The binder covered a face of UPF0201 protein DRO42_00580, from a Candidatus Bathyarchaeota archaeon, formed mostly by β-strands and bordered by loops and helical segments. Structures and binding changes alike came from computational prediction, and none was measured in the laboratory.

Target sequence: MTRVEIAVEAVVNPTESVEKVERAVRNVLGDVDLKQHTRGNTTVLECHMNGVESLRHLREQLRRARIRGAARALLTRSTQGSTLIFGLNRQAAYAGRVSFYHSREAPLGPIKITIRGDVDAAIRYLCEQ

Starting antibody Fv: VH: EVQLQESGAELMKPGASVKISCKATGYIFFFFDYEWIKQRPGHSLEWIGEIKLLYGIEYYNEKVKGKVTFTADASSNTAYMQLSSLTSEDSAVYYCARRDIFGQYWGQGTTLTVSS VL: DIELTQSPATLSVTPGDSVSLSCRASQSVGNGLHWYQQKSHESPRLLIKYASTLQSGIPSRFSGSGSGTDFTLSINSVETEDFGVYFCQQAESETKTFGGGTKLDIK

This is the structural model for those sequences.
Amino acid sequence: MTRVEIAVEAVVNPTESVEKVERAVRNVLGDVDLKQHTRGNTTVLECHMNGVESLRHLREQLRRARIRGAARALLTRSTQGSTLIFGLNRQAAYAGRVSFYHSREAPLGPIKITIRGDVDAAIRYLCEQ
Amino acid sequence: EVQLQESGAELMKPGASVKISCKATGYIFFFFDYEWIKQRPGHSLEWIGEIKLLYGIEYYNEKVKGKVTFTADASSNTAYMQLSSLTSEDSAVYYCARRDIFGQYWGQGTTLTVSS
Amino acid sequence: DIELTQSPATLSVTPGDSVSLSCRASQSVGNGLHWYQQKSHESPRLLIKYASTLQSGIPSRFSGSGSGTDFTLSINSVETEDFGVYFCQQAESETKTFGGGTKLDIK
């Protein structure tokens, strides 16, 4: 059993509906347990999962989009020690597509995914298995 | 294992400005929120504000508006807090903290002393 | 600003005792209440977030409970390394605030 902790975070901007952001998250990560937290007038959606198998839906999305090679390169350089952190474009996710977040292109921010532990195993799971 | 390295202690005169740095490691600098916290000797912690780099959003405690400015340099993985118009009330330890969903990491603190 | 009132201000105990520290908010903060420990000459350390979620690397003798305005940090069987100051923080509002702290001292 590969030891990884996985966390998902998506900030619901004032111009967005919670339901749309939830759908975007579920389109790329599947049926995950999303919890809501507030700060002032902002809602944050969070999910905590364990094990690489929690990433099964994302793995299938990357495979379907035929971008696993590019994903491996991006994920590898997004690793520091035992921490891997990256973003998915939420507008693409809402449309049912997986695309990596590029901070200068998406003012609404990403679906942020943080993986801690055996991050090399997580990358292999997502990109090679 | 993640460390935040703050700039060293500062001795300043009233009316001056100071810029305190908080250097993080790695490519993933801009995925984090950076917070700044003040602690005067014998006092509790006081939240100064934060910068959410992914969103380009800065929050300031109302009490420090006009005195404090946050900036960041992605090329050096460093967050900055500038304090202007220093008074003796600004003498304190200033912490930076980096927040992610798993937890929060604090710098070692920068001691600022403002005396005439 | 949301004010947080911590009580007691100081709590003197013997290692092995179990203790509860109180934090009361001036208005509801939902579960947006976090607990920090600060030992002498150290930076604060996050213990519990969202009232009850124990952080990685924090001993299981620490636990948190409460919601709304009344929150409790519990330490079951205090150890010598637990002495220090404990702060609560609310992050429900845009401006975050800390409580005044509870000093946990050896009796």

Residues were numbered sequentially along each chain. Binder residues are marked VH or VL, and unmarked residues belong to the target.

The first trial made the swap VH G103D in CDR-H3, where the glycine had no lasting contact with the target. The swap was predicted to help binding and was carried forward. The aspartate formed a salt bridge with target R116, and pairing with that positive charge probably supplied the gain. Elsewhere, VH K52 formed a salt bridge with E9 and VH Y55 a hydrogen bond to the P110 backbone, while VL contacts with H37 and T38 were lost.

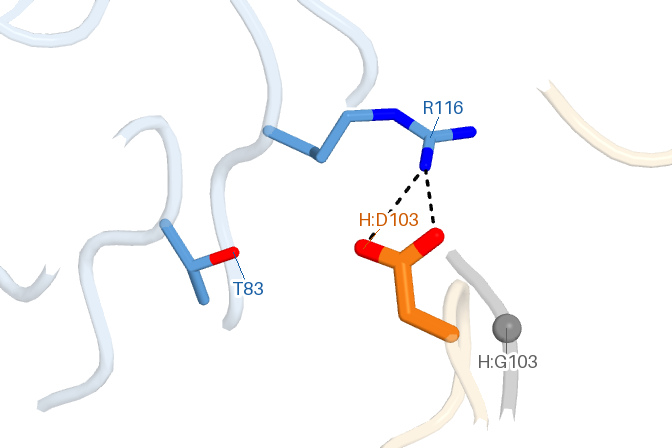
VH G103D near target T83 and R116, with the old binder laid onto the new pose, the old residue in gray, the new in orange and target residues in blue. Dashes in these pictures mark polar contacts in a single prediction; some don't hold up in repeat predictions, and the text doesn't count them.

The second trial combined VH F31L and VH I101V. The CDR-H1 phenylalanine had rested against I85, F86 and K112, and the CDR-H3 isoleucine against A7, H48 and T114. Predicted affinity was far lower than for the best design so far. Leucine kept I85 and a backbone hydrogen bond to K112 but lost the packing against F86 and K112, and valine no longer reached H48. Removing the ring may have left this patch underfilled, although the swaps were not tested separately.

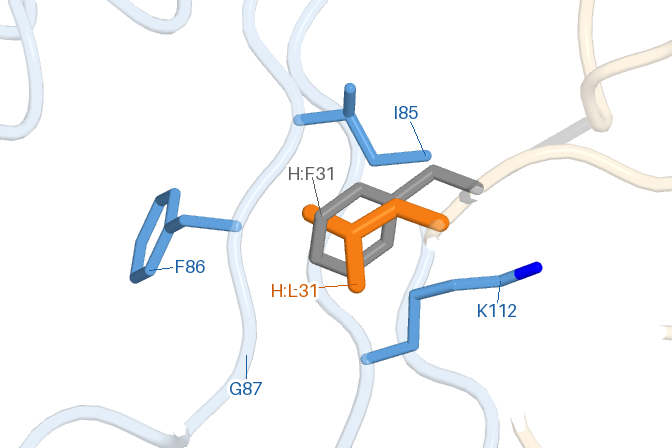
VH F31L beside target I85, F86, G87 and K112.

The third trial paired VH D100Y with VL E92L. The CDR-H3 aspartate had only grazed T83 and I85, and the CDR-L3 glutamate had no steady partner. This form performed worse in the model than the best design so far. The tyrosine reached A7, K112 and T114, whereas the leucine remained unengaged. VH I101 lost T114 and VH D33 came near the like-charged E9, so the added ring may have disturbed its neighbours.

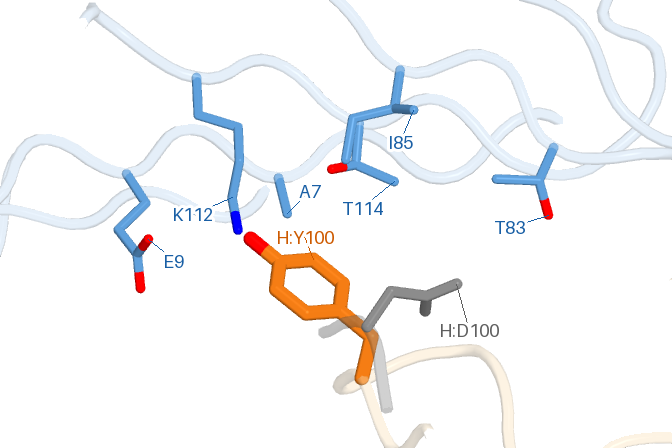
VH D100Y among target A7, E9, T83, I85, K112 and T114.

The fourth trial introduced VH E50S and VH D100R, replacing the CDR-H2 partner in a salt bridge with R39 and the aspartate that skimmed T83 and I85. For predicted binding, the pair was very harmful. Neither new residue held a target contact, and CDR-H1 lost its packing against R77 and S78. Breaking the salt bridge was a plausible cause, as was adding a positive charge in the vicinity of K112.

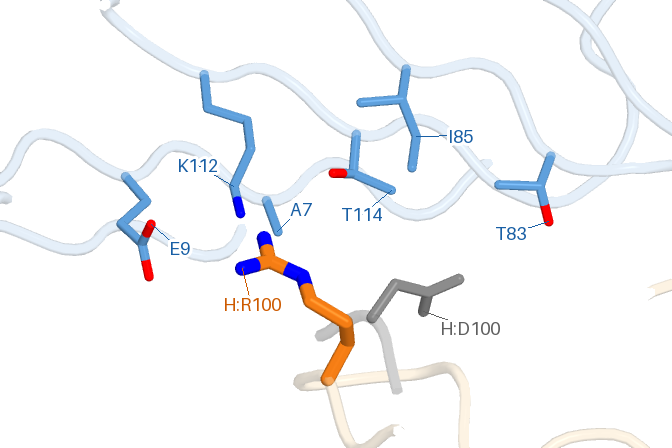
VH D100R with target A7, E9, T83, I85, K112 and T114.

The fifth trial tested VH F32L, at a CDR-H1 ring that lay against I85. Modelled binding resembled that of the best design so far, and the swap was not kept. Leucine only brushed I85, which suggested that close packing from this position mattered little. The salt bridge between VH K52 and E9 also lapsed without evident cost.

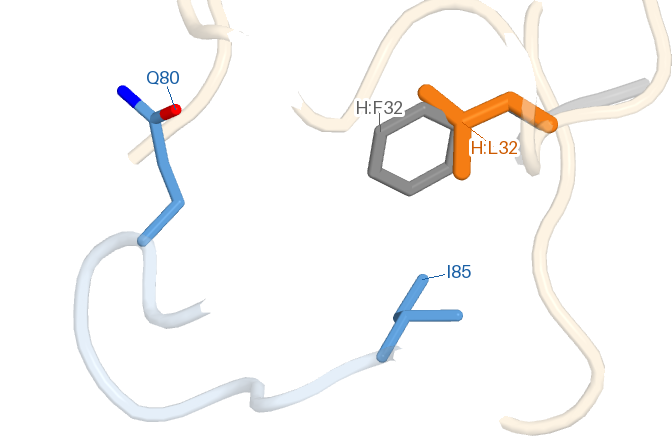
VH F32L near target Q80 and I85.

In the sixth trial, VH G26V replaced a CDR-H1 glycine that was in marginal contact with Q80. The swap neither helped nor hurt predicted binding. Valine settled against Q80, but the adjacent VH Y27 lost R77, so one contact may simply have been traded for another.

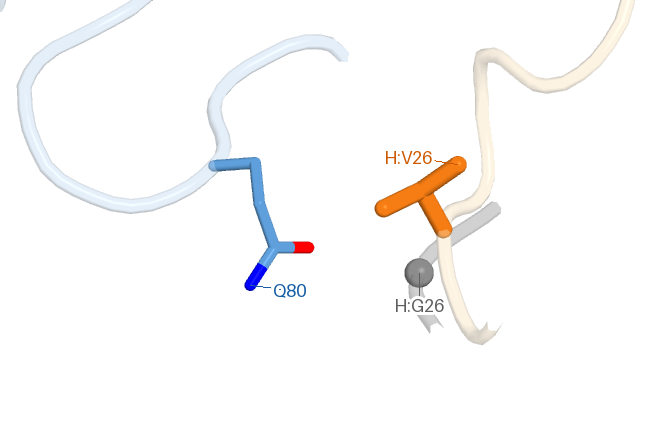
VH G26V next to target Q80.

The seventh trial made the swap VL S93G in CDR-L3, where the serine lightly touched R39. Computed affinity was similar to that of the best design so far. Glycine made the same faint contact and nothing else shifted, implying that the serine side chain contributed little.

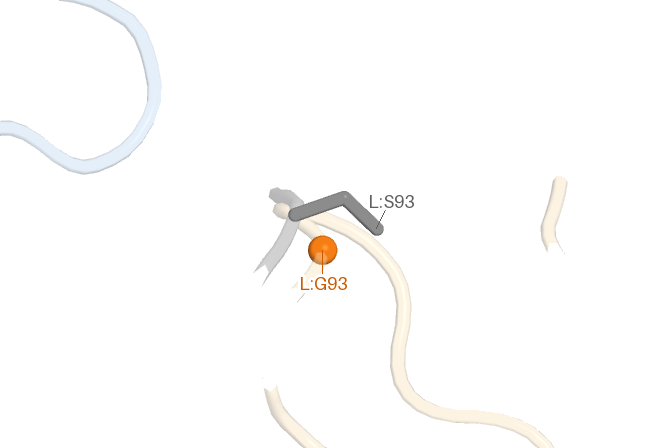
VL S93G, with no target residue close enough to be drawn.

The eighth trial joined VH F31L to VH I101E, again replacing the ring on I85, F86 and K112 and the isoleucine on A7, H48 and T114. This form was predicted to perform far worse than the best design so far. Leucine shed the same packing as before, and glutamate retained A7 and T114 but put a negative charge near E9. The repeated drop cast suspicion on the shared leucine, though repulsion and the loss of H48 could also have contributed.

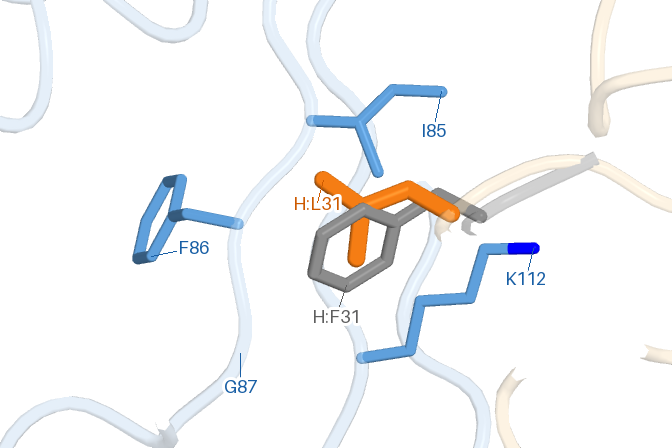
VH F31L facing target I85, F86, G87 and K112.

The ninth trial combined VH Y59R and VH F102Y. The CDR-H2 tyrosine had leaned on R39 and hydrogen-bonded to T42, while the CDR-H3 phenylalanine sat among E5, I6, A7, T114 and R116. In the model, these swaps were severely detrimental to binding. Arginine kept the T42 bond but not the R39 contact, the new tyrosine lost I6, and the salt bridges of VH E50 and VH K52 disappeared. Repulsion between the arginines was one likely factor, and a hydroxyl ill suited to the phenylalanine's site was another.

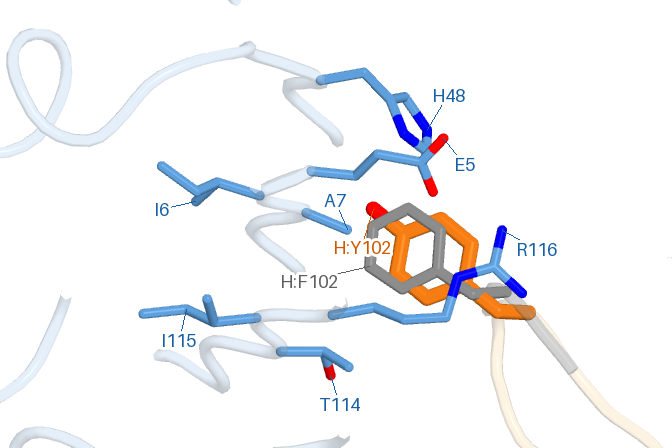
VH F102Y among target E5, I6, A7, H48, T114, I115 and R116.

The tenth trial made the swaps VH G26A and VH Y27L, where glycine had grazed Q80 and tyrosine had lain against R77. Predicted binding matched that of the best design so far, which remained the VH G103D variant. Alanine gained packing against Q80, while leucine found no steady partner. This edge of the interface appeared tolerant of such exchanges.

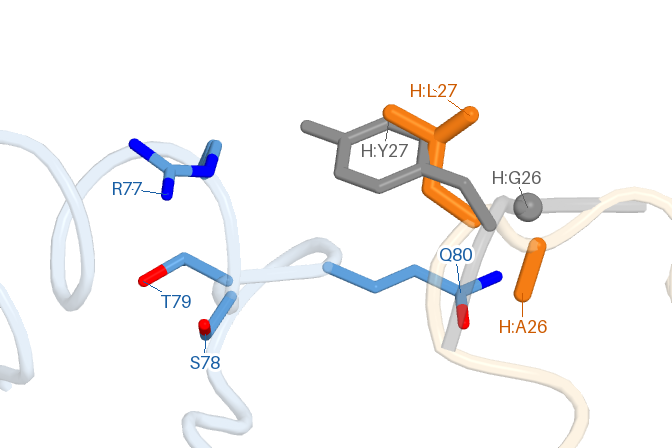
VH G26A and VH Y27L alongside target R77, S78, T79 and Q80.

The eleventh trial introduced VH F31W and VH Y55W. The phenylalanine had covered I85, F86 and K112, and the CDR-H2 tyrosine had touched V11, G109 and P110, with a hydrogen bond to the P110 backbone. The pair was predicted to help binding, and both swaps were carried forward. VH W31 preserved the contacts of the smaller ring. VH W55 gave up the hydrogen bond but extended its packing to E9, A10 and K112. Broader burial by the indole rings probably explained the gain, although neither swap was isolated.

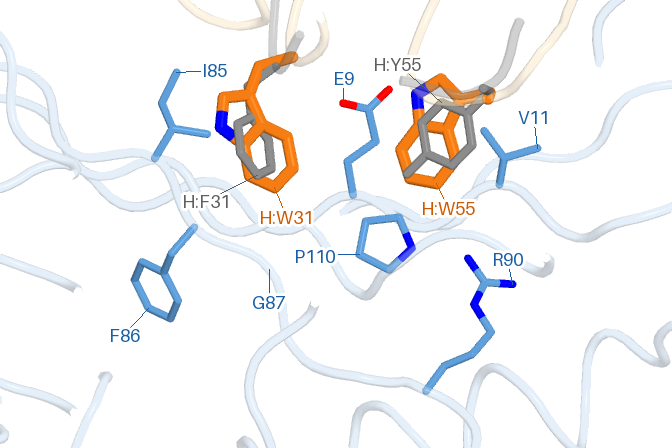
VH F31W and VH Y55W with target E9, V11, I85, F86, G87, R90 and P110.

The twelfth trial paired VH Y27T with VH I101F. The tyrosine had by now spread across R77, S78 and Q80, with hydrogen bonds to R77 and Q80, and the isoleucine still met A7, H48 and T114. Expected affinity was similar to that of the best design so far, and neither swap was retained. Threonine scarcely reached Q80, and phenylalanine held only H48. A restored salt bridge from VH K52 to E9 and new packing of VL E94 against R39 may have offset these losses.

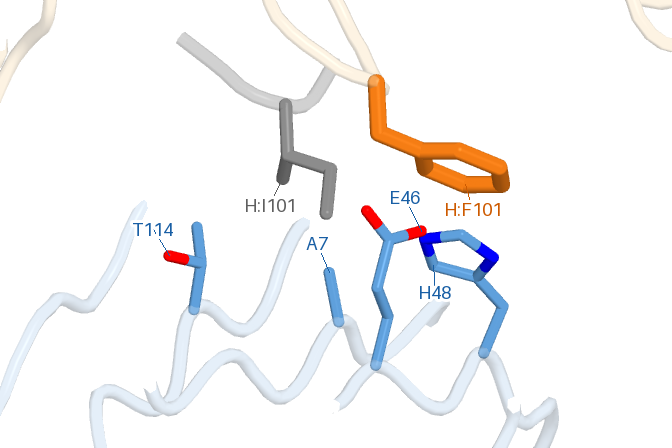
VH I101F near target A7, E46, H48 and T114.

The thirteenth trial tested VH Y27N alone, replacing the same tyrosine on R77, S78 and Q80. This form performed on a par with the best design so far in the model and was set aside. Asparagine kept the hydrogen bond to the R77 backbone, while VH T25 engaged Q80 and VH I28 took up S78 and Q80. The neighbours apparently made up for the missing ring.

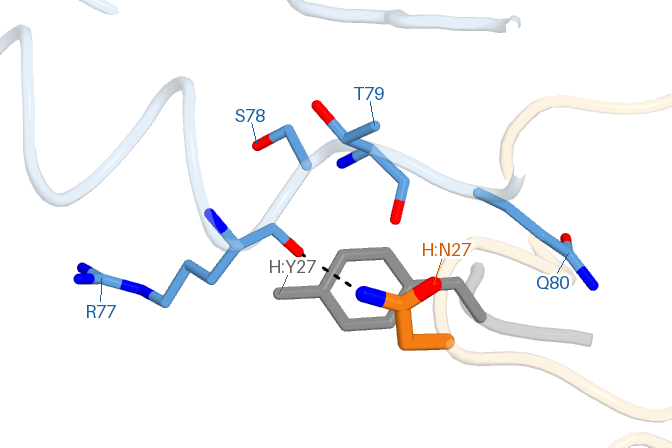
VH Y27N beside target R77, S78, T79 and Q80.

The fourteenth trial combined VH W55Q and VH Y59D. The tryptophan had spanned E9, A10, V11, G109, P110 and K112, and the tyrosine had engaged R39 and T42. The combination was harmful to predicted binding. Glutamine merely skimmed V11 and N13, aspartate held no contact, and VH E50 lost its salt bridge with R39. The smaller polar side chains probably could not replace the aromatic surfaces, even with a charge complementary to R39.

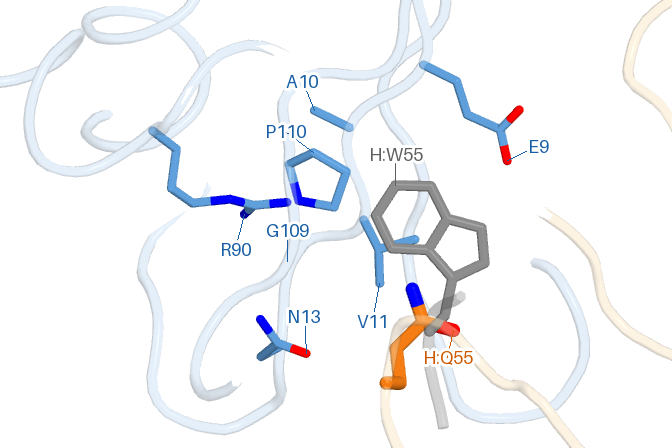
VH W55Q with target E9, A10, V11, N13, R90, G109 and P110.

The fifteenth trial made the swaps VH K52Q and VH I101V. The CDR-H2 lysine had no stable partner at this stage, and the isoleucine touched A7, H48 and T114. Modelled binding surpassed that of the best design so far, and both swaps were kept. Glutamine brushed R39, valine held A7 and T114, and VH W31 gained target Y101. Removing a positive charge near R39 may have helped, but the contacts did not settle the cause. The result also suggested that valine had not been the main liability in the second trial.

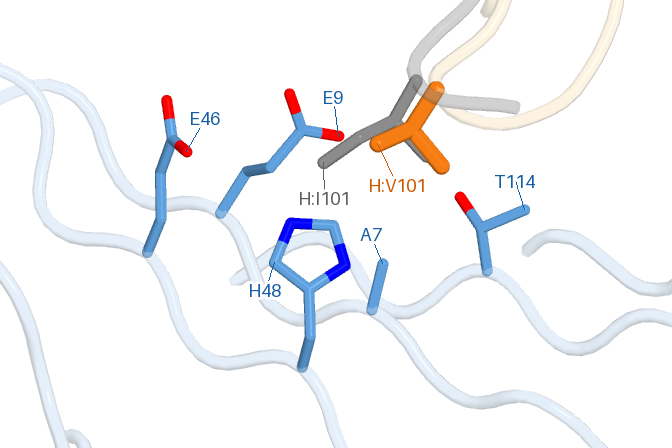
VH I101V among target A7, E9, E46, H48 and T114.

The sixteenth trial introduced VH Y27S and VH L54V. The tyrosine now only grazed Q80, while the CDR-H2 leucine lay against target Y101, P110 and K112. The swaps were predicted to help binding and were retained. Serine hydrogen-bonded to the R77 backbone and, through its own backbone, to Q80, whereas valine kept only P110. VH T25 also bonded to Q80, and VH I28 gained Q80 and I85. Closer seating of CDR-H1 was a plausible reason, though the two swaps were not separated.

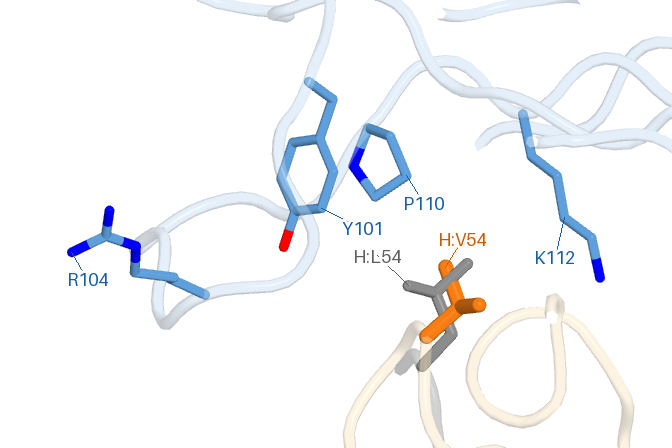
VH L54V near target Y101, R104, P110 and K112.

This variant was the best overall, with a confidently modelled interface and predicted binding far better than that of the starting design. It carried VH Y27S, VH F31W, VH K52Q, VH L54V, VH Y55W, VH I101V and VH G103D, with VL unchanged.

Final design: VH: EVQLQESGAELMKPGASVKISCKATGSIFFWFDYEWIKQRPGHSLEWIGEIQLVWGIEYYNEKVKGKVTFTADASSNTAYMQLSSLTSEDSAVYYCARRDVFDQYWGQGTTLTVSS VL: DIELTQSPATLSVTPGDSVSLSCRASQSVGNGLHWYQQKSHESPRLLIKYASTLQSGIPSRFSGSGSGTDFTLSINSVETEDFGVYFCQQAESETKTFGGGTKLDIK

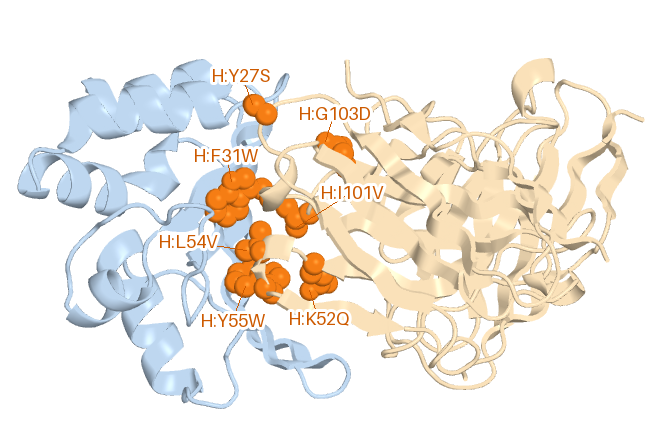
The final complex, with the target in pale blue, the binder in pale orange and the side chains that differ from the start as orange spheres.

Taken together, the predictions favored an interface carried by large VH aromatics: tryptophan at VH 31 over I85, F86 and K112, tryptophan at VH 55 across V11 and P110, and phenylalanine at VH 102 among I6, A7 and T114. They also favored acidic partners for the target's arginines, with VH D103 at R116, the only gain traced to a single swap, and VH E50 at R39, accompanied by VH Y59. Valine sufficed at VH 54 and VH 101, a small hydrogen-bonding residue suited the tolerant VH 27, and neutral glutamine served at VH 52. The swaps tried at VH 26, VH 32 and VL 93 made little difference. The changes to avoid, all inferred from paired swaps, were removing the rings at VH 31, VH 55 or VH 59, losing the acid at VH 50, adding bulk at VH 100 or a hydroxyl at VH 102, and placing like charges beside target E9 or R39.